Side-chain recognition in a minibinder for a PAP2/haloperoxidase domain protein

The target was a phosphatidic acid phosphatase type 2/haloperoxidase domain-containing protein from Bacteroidota.

Target sequence: MAIWDAISAVDTSLLLEANTLFPSTTDSFWLAVTKTITWIPMYVLLLARLFQHSDTHSTWLFRTALIIVGVLIWDQGAEFFKHTIARPRPCHDVEGLRVLVYCSPHGFFSAHAANTFGLAFLTRNWLHKSWFPILLIAGIIQSFSRLHLGVHYPLDLLSGALFGVIVARLLHRLDRQFL

Starting minibinder sequence: SKEEAELTAELFELIIALLKLFMARDANGGDYSPEQTKASLELLARFIDFLKRVVEYIKRERQ

Here is the predicted structure of the unmutated complex.
Amino acid sequence: MAIWDAISAVDTSLLLEANTLFPSTTDSFWLAVTKTITWIPMYVLLLARLFQHSDTHSTWLFRTALIIVGVLIWDQGAEFFKHTIARPRPCHDVEGLRVLVYCSPHGFFSAHAANTFGLAFLTRNWLHKSWFPILLIAGIIQSFSRLHLGVHYPLDLLSGALFGVIVARLLHRLDRQFL
Amino acid sequence: SKEEAELTAELFELIIALLKLFMARDANGGDYSPEQTKASLELLARFIDFLKRVVEYIKRERQ
């Protein structure tokens, strides 16, 4: 318990620094980039490029299905951990925090981080090499939006990213074993 | 092929269902309601079934 309290104290300190790193004049930007709809054009392009880079139509169907299964696993994984670990989001515990969106009770871990970093790693060798850094940057932007908006601790995001990558690597092995 | 076209049409139907689920989640502050959690699990089961049928299709093509 003492080491967990120390980790939580560091987590809170880092959040407070990140929450105020950018001025309130940028609030509209962070509110936009945290939403899935903002990224739909990128996801549409990703699937189109995946179609162009797939050897057969059935490869594209298989890999697109793997992406969606991964996304659903990442979301359900986040729901499972939120109910079992039940770590309160910082908006409920941290004084002085700017909170810009509705804040649900539990935040461990972040579905945003799991989905975005998981996607980058799942699709890594399926697309032109430039896609991996683009997806990583998108994941970083979306993850930082959660700190700016005051709804996740850094550990929530880091743990989400780790879960995202682990599941992505497992699903990628299915792709290699089958295709 | 006709089977490929049917699988493709079903894939787009499932993607639309996913988008509706995500937009509802975002409108609800990034969380699923209990009803949305159930819908997400049902959609996952549908995608797993879809994946199995794509695998079966690929196996037949290879023969």

All structures and binding outcomes described here were computational estimates, and none was measured.

When Thr8→His, Leu18→Ile and Asn28→Glu were introduced into the binder's first helix, predicted binding declined. Thr8 had hydrogen-bonded to target His57, whereas His8 merely rested against target His57, Trp60 and Leu61. Ile18 kept the leucine's contact with target Leu72 but lost target Ile68, and position 28 stayed peripheral. Either loss could have mattered. The starting binder remained the parent sequence, the best so far and the basis for the next design.

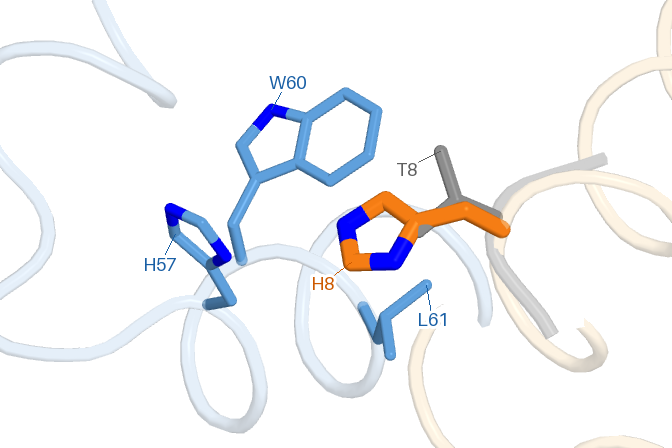
Thr8→His beside target His57, Trp60 and Leu61, with the old side chain gray, the new one orange and target residues blue. These views use one predicted model apiece and draw its polar contacts as dashes; a bond that most other predictions lack is treated as absent in the text.

The design carrying Leu21→Phe, Asp26→Pro and Leu43→Ile seemed, in the model, to bind about as strongly as the parent sequence. Proline removed the first helix's hydrogen bonds from position 26 to target Thr36, suggesting that they were dispensable. Phe21 found no stable partner, and Ile43, in the second helix, only grazed target Leu72, where leucine had made firmer contact. None was retained.

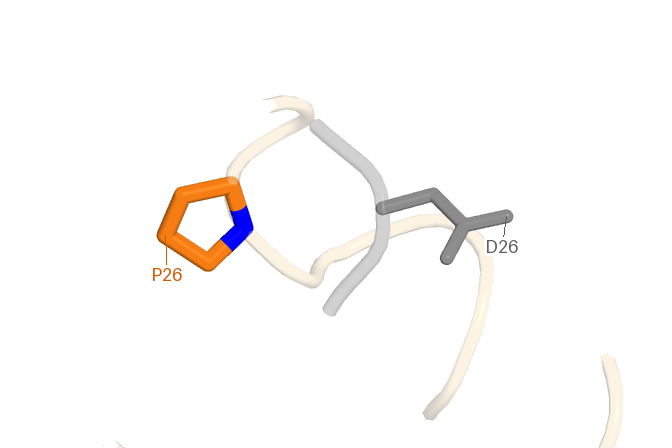
Asp26→Pro, with the old binder laid onto the new pose and no target residue near enough to draw.

After Arg25→Gln and Glu61→Tyr, one in each helix, computed binding moved downward. Arg25 had formed a salt bridge with target Asp75 and a hydrogen bond with target Thr36, and the shorter, neutral glutamine kept neither. Tyr61 gave up a hydrogen bond to target Ser58. The lost charge pair was a plausible cause, though it was not tested alone, and both mutations were dropped.

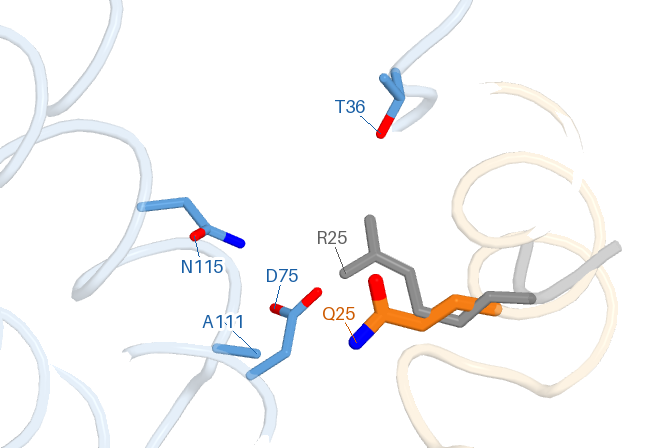
Arg25→Gln near target Thr36, Asp75, Ala111 and Asn115.

When Phe22→Gln was made alone in the first helix, predicted binding improved. The phenyl ring had lain against target Thr36 and Val71. Glutamine preserved the threonine contact and added a hydrogen bond to target Asp75, while binder Leu18 took up the valine. In the binder's loop, the backbones of Gly29 and Gly30 gained hydrogen bonds to target Arg89 and Lys82, respectively. An amide probably suited the neighborhood of a carboxylate better than a nonpolar ring had. This design became the parent sequence.

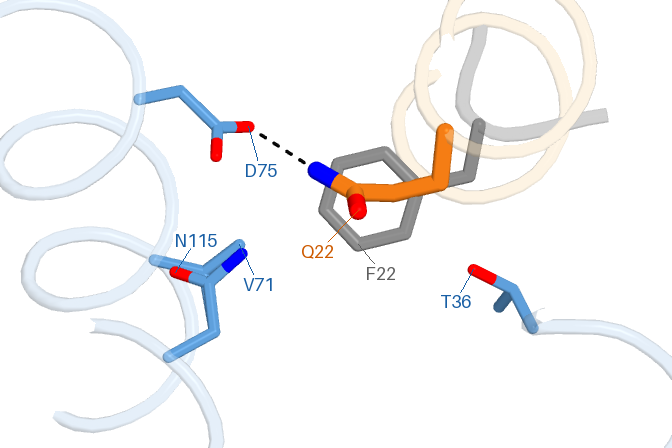
Phe22→Gln among target Thr36, Val71, Asp75 and Asn115.

The Leu41→Phe design appeared to match the parent sequence in predicted affinity. Both side chains leaned from the second helix onto target Gln76, a polar partner that presumably offered little to a larger hydrophobic group. Leucine stayed.

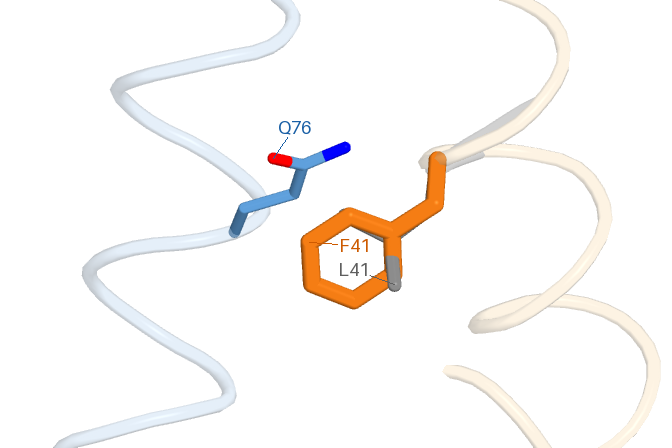
Leu41→Phe next to target Gln76.

According to the model, Val54→His in the second helix shifted binding downward. Valine had nestled against target Leu61 and Phe62. Histidine still touched both and added a hydrogen bond to the backbone of target Ser58, but binder Tyr57 and Ile58 lost that serine, and binder Leu7 lost target Leu61. The larger, more polar ring may have disturbed its neighbors more than the new bond could repay. Valine was kept.

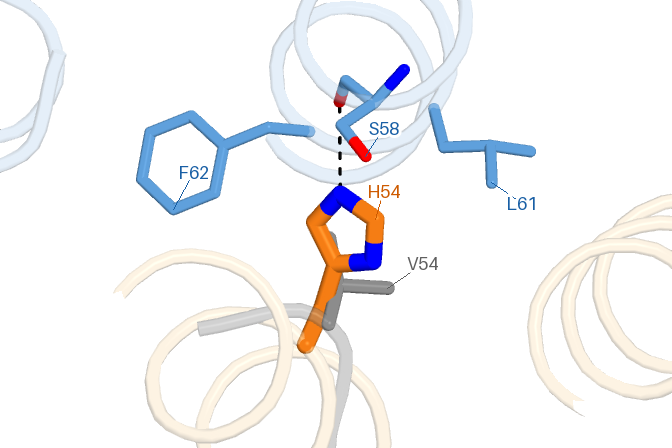
Val54→His with target Ser58, Leu61 and Phe62.

When Asp26→Gln, Leu43→Trp and Val54→Tyr were introduced together, predicted binding fell sharply. The original residues had engaged target Thr36, Leu72 and the Leu61–Phe62 pair, respectively. The mutant could not be placed reliably on the target, so no new contacts explained the result. Crowding by two large aromatic groups on the second helix was one possibility. The design was discarded.

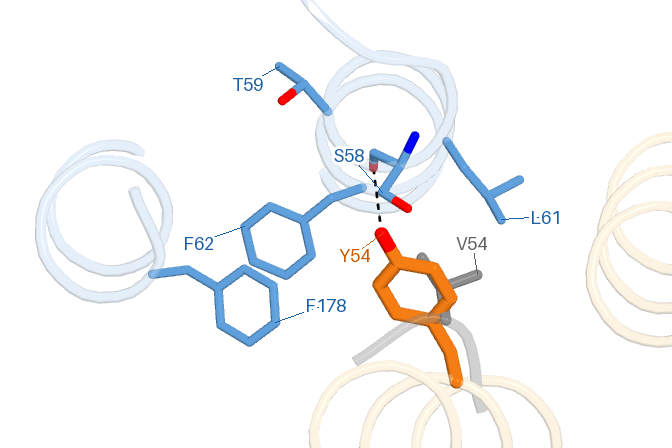
Val54→Tyr with target Ser58, Thr59, Leu61, Phe62 and Phe178.

The design combining Glu4→Leu, Thr37→Asn and Ser40→His was predicted to bind more strongly than the parent sequence. Leu4, near the binder's amino terminus, met target His57 as glutamate had. In the second helix, Asn37 hydrogen-bonded to target Gln76 through its side chain, where threonine had used its backbone. His40 retained serine's bond to that glutamine, added one to target Asp75 and reached target Leu72. Richer polar pairing may have helped, but no single mutation could be credited. All three were carried forward.

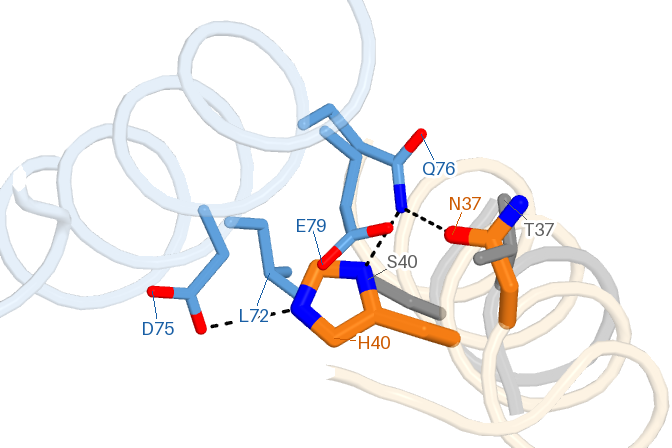
Ser40→His and Thr37→Asn near target Leu72, Asp75, Gln76 and Glu79.

With His40→Ser and Phe47→Thr, both in the second helix, modelled binding moved upward. The restored serine held only its hydrogen bond to target Gln76, so histidine's extra contacts were apparently not essential. Thr47 stayed against target Ala65, Ile68 and Val69 but relinquished target Leu72. On the first helix, Gln22 gained contacts with target Thr36 and Val71, and Ile15 shifted from target Ile68 to Thr64. The losses at the mutated sites did not explain the gain, although a smaller residue at 47 might have let the helices settle better. This design became the parent sequence.

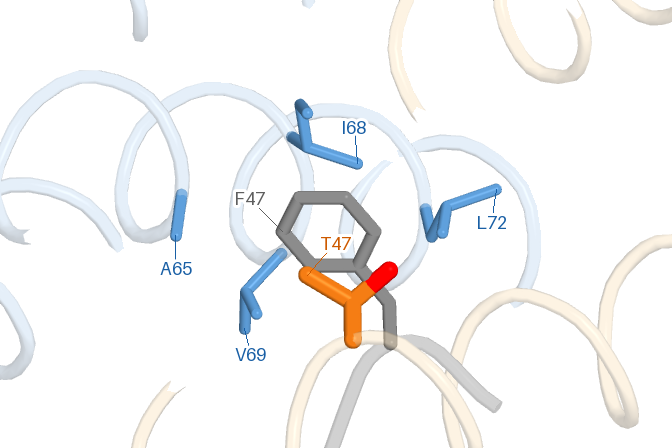
Phe47→Thr facing target Ala65, Ile68, Val69 and Leu72.

When Asp31→Tyr, Leu44→Glu and Thr47→Leu were introduced, computed binding weakened. In the loop, Asp31 had formed salt bridges with target Lys82 and Arg89. Tyrosine forfeited both, despite spreading over a wider surface and hydrogen-bonding to target His106. Glu44 traded nonpolar contacts with target Val69 and Leu72 for a hydrogen bond to target Gln76, while binder Leu47 kept threonine's partners. Lost charge pairing, lost hydrophobic burial or both probably outweighed the additions, and the parent sequence stood.

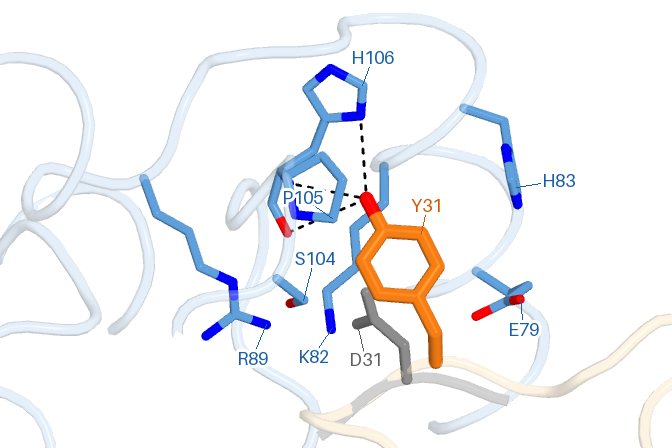
Asp31→Tyr amid target residues including Lys82, Arg89, Ser104 and His106.

The design with Leu7→Met and Ile15→Phe in the first helix seemed, by prediction, to bind about as well as the parent sequence. Methionine preserved the contact with target Leu61, and Phe15 exchanged target Thr64 for target Leu47. One nonpolar contact apparently stood in for another, and neither mutation was adopted.

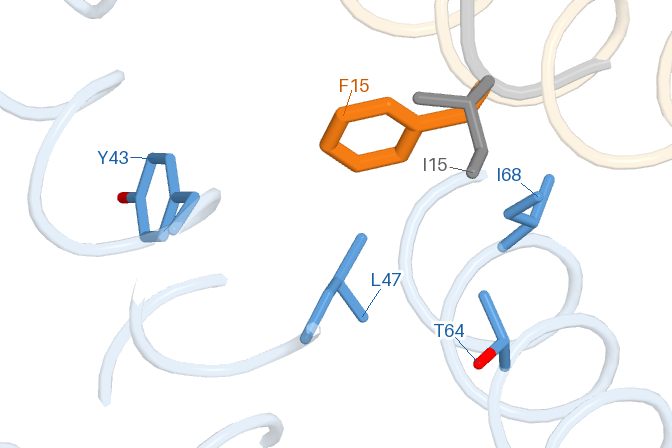
Ile15→Phe with target Tyr43, Leu47, Thr64 and Ile68.

After Phe12→Thr, Tyr32→Phe and Leu51→Lys, modelled binding moved neither up nor down. Thr12 lost hold of target Trp60. In the loop, Phe32 lacked the hydroxyl that had bonded to target Asp75, but still lay against that residue and target Glu79. Lys51 retained leucine's contacts with target Phe62, Ala65 and Leu66, presumably through its methylene chain. The parent sequence was unchanged.

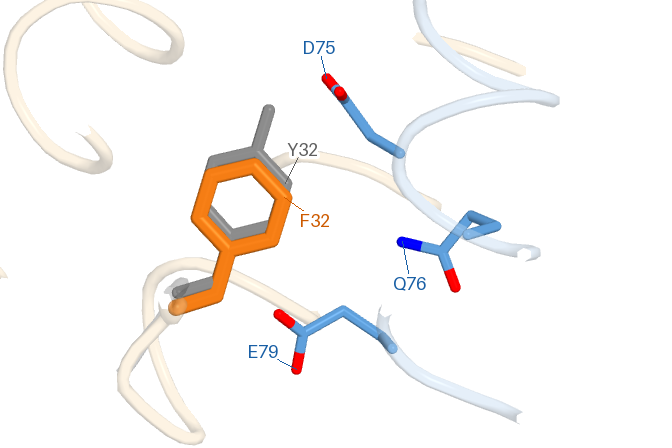
Tyr32→Phe beside target Asp75, Gln76 and Glu79.

When Leu51→Phe was introduced alone, predicted binding held steady. The ring projected from the second helix onto the same target residues as leucine, Phe62, Ala65 and Leu66. This patch seemed to accept varied side chains without rewarding extra size, and leucine remained.

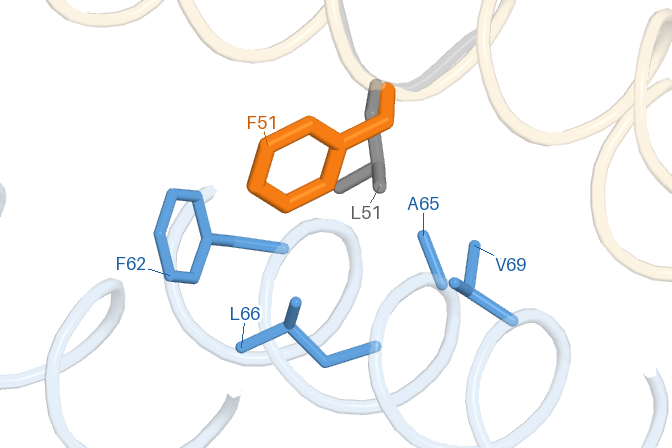
Leu51→Phe with target Phe62, Ala65, Leu66 and Val69.

The design bearing Leu11→Ile, Tyr32→Met and Val54→Leu appeared comparable to the parent sequence in computed affinity. Ile11 added target Ala65 and Ile68 to its partners, though neighboring binder Leu7 lost target Leu61. Met32 remained against target Asp75 and Glu79 without the former hydrogen bonds, and Leu54 kept valine's contacts with target Leu61 and Phe62. Gains and losses may have balanced, and the mutations were set aside.

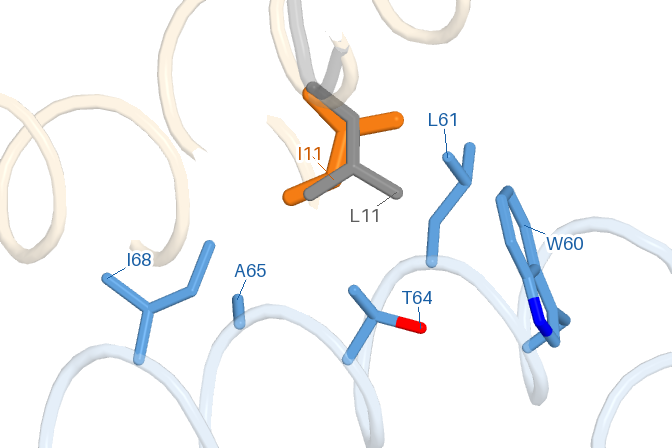
Leu11→Ile among target Trp60, Leu61, Thr64, Ala65 and Ile68.

In the model, Gly30→Tyr in the loop moved binding in neither direction. Glycine's backbone hydrogen bond to target Lys82 gave way to contacts with target Thr34, His112 and Arg146. Meanwhile, binder Gln22 lost its interactions with target Thr36, Val71 and Asn115, which perhaps offset the newly covered surface. Glycine was retained.

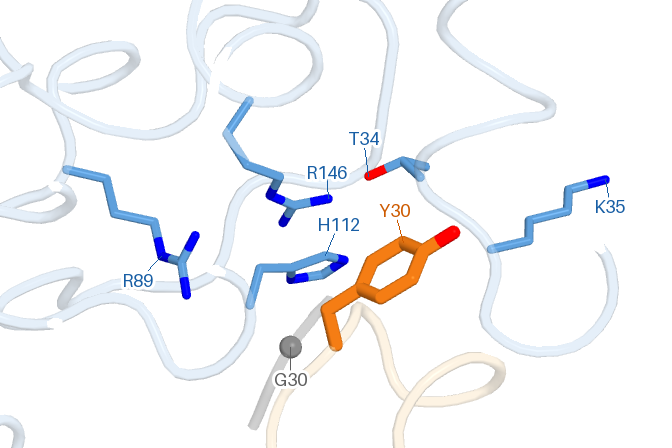
Gly30→Tyr near target Thr34, Lys35, Arg89, His112 and Arg146.

The best design overall carried Glu4→Leu, Phe22→Gln, Thr37→Asn and Phe47→Thr, with position 40 back at serine. Its interface was modelled with confidence, and its predicted binding was far better than that of the starting binder.

Final sequence: SKELAELTAELFELIIALLKLQMARDANGGDYSPEQNKASLELLARTIDFLKRVVEYIKRERQ

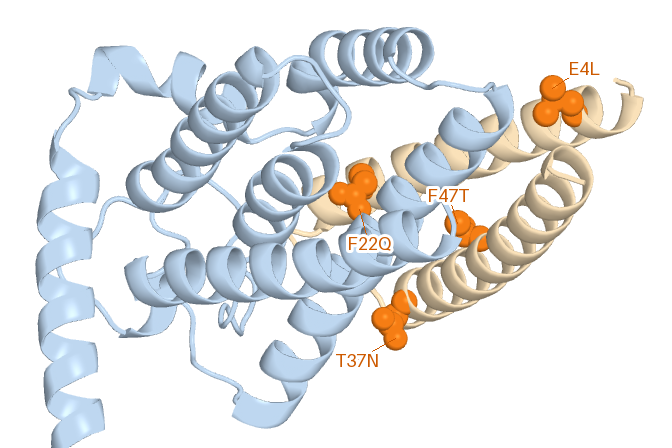
The whole final complex, with the target pale blue, the binder pale orange and side chains that differ from the start as orange spheres.

The predictions favored a binder that covered the target's largely hydrophobic stretch from Trp60 to Leu72 with moderately sized side chains, including binder Leu11, Leu18, Leu44, Thr47 and Val54. At the adjoining polar region, they favored hydrogen bonds and complementary charge: binder Gln22 and Arg25 at target Asp75, binder Asn37 and Ser40 at target Gln76, and binder Asp31 at target Lys82 and Arg89. Single mutations gave the clearest support to an amide at position 22 and to valine over histidine at 54, while the other preferences rested on grouped mutations and modelled contacts.

Binder positions 30, 32, 41 and 51 tolerated substitution without predicted benefit. The predictions argued against polar rings at 54 and, less directly, against removing the charges at 25 and 31 or placing one at 44. Extra bulk and additional contacts did not by themselves bring stronger predicted binding.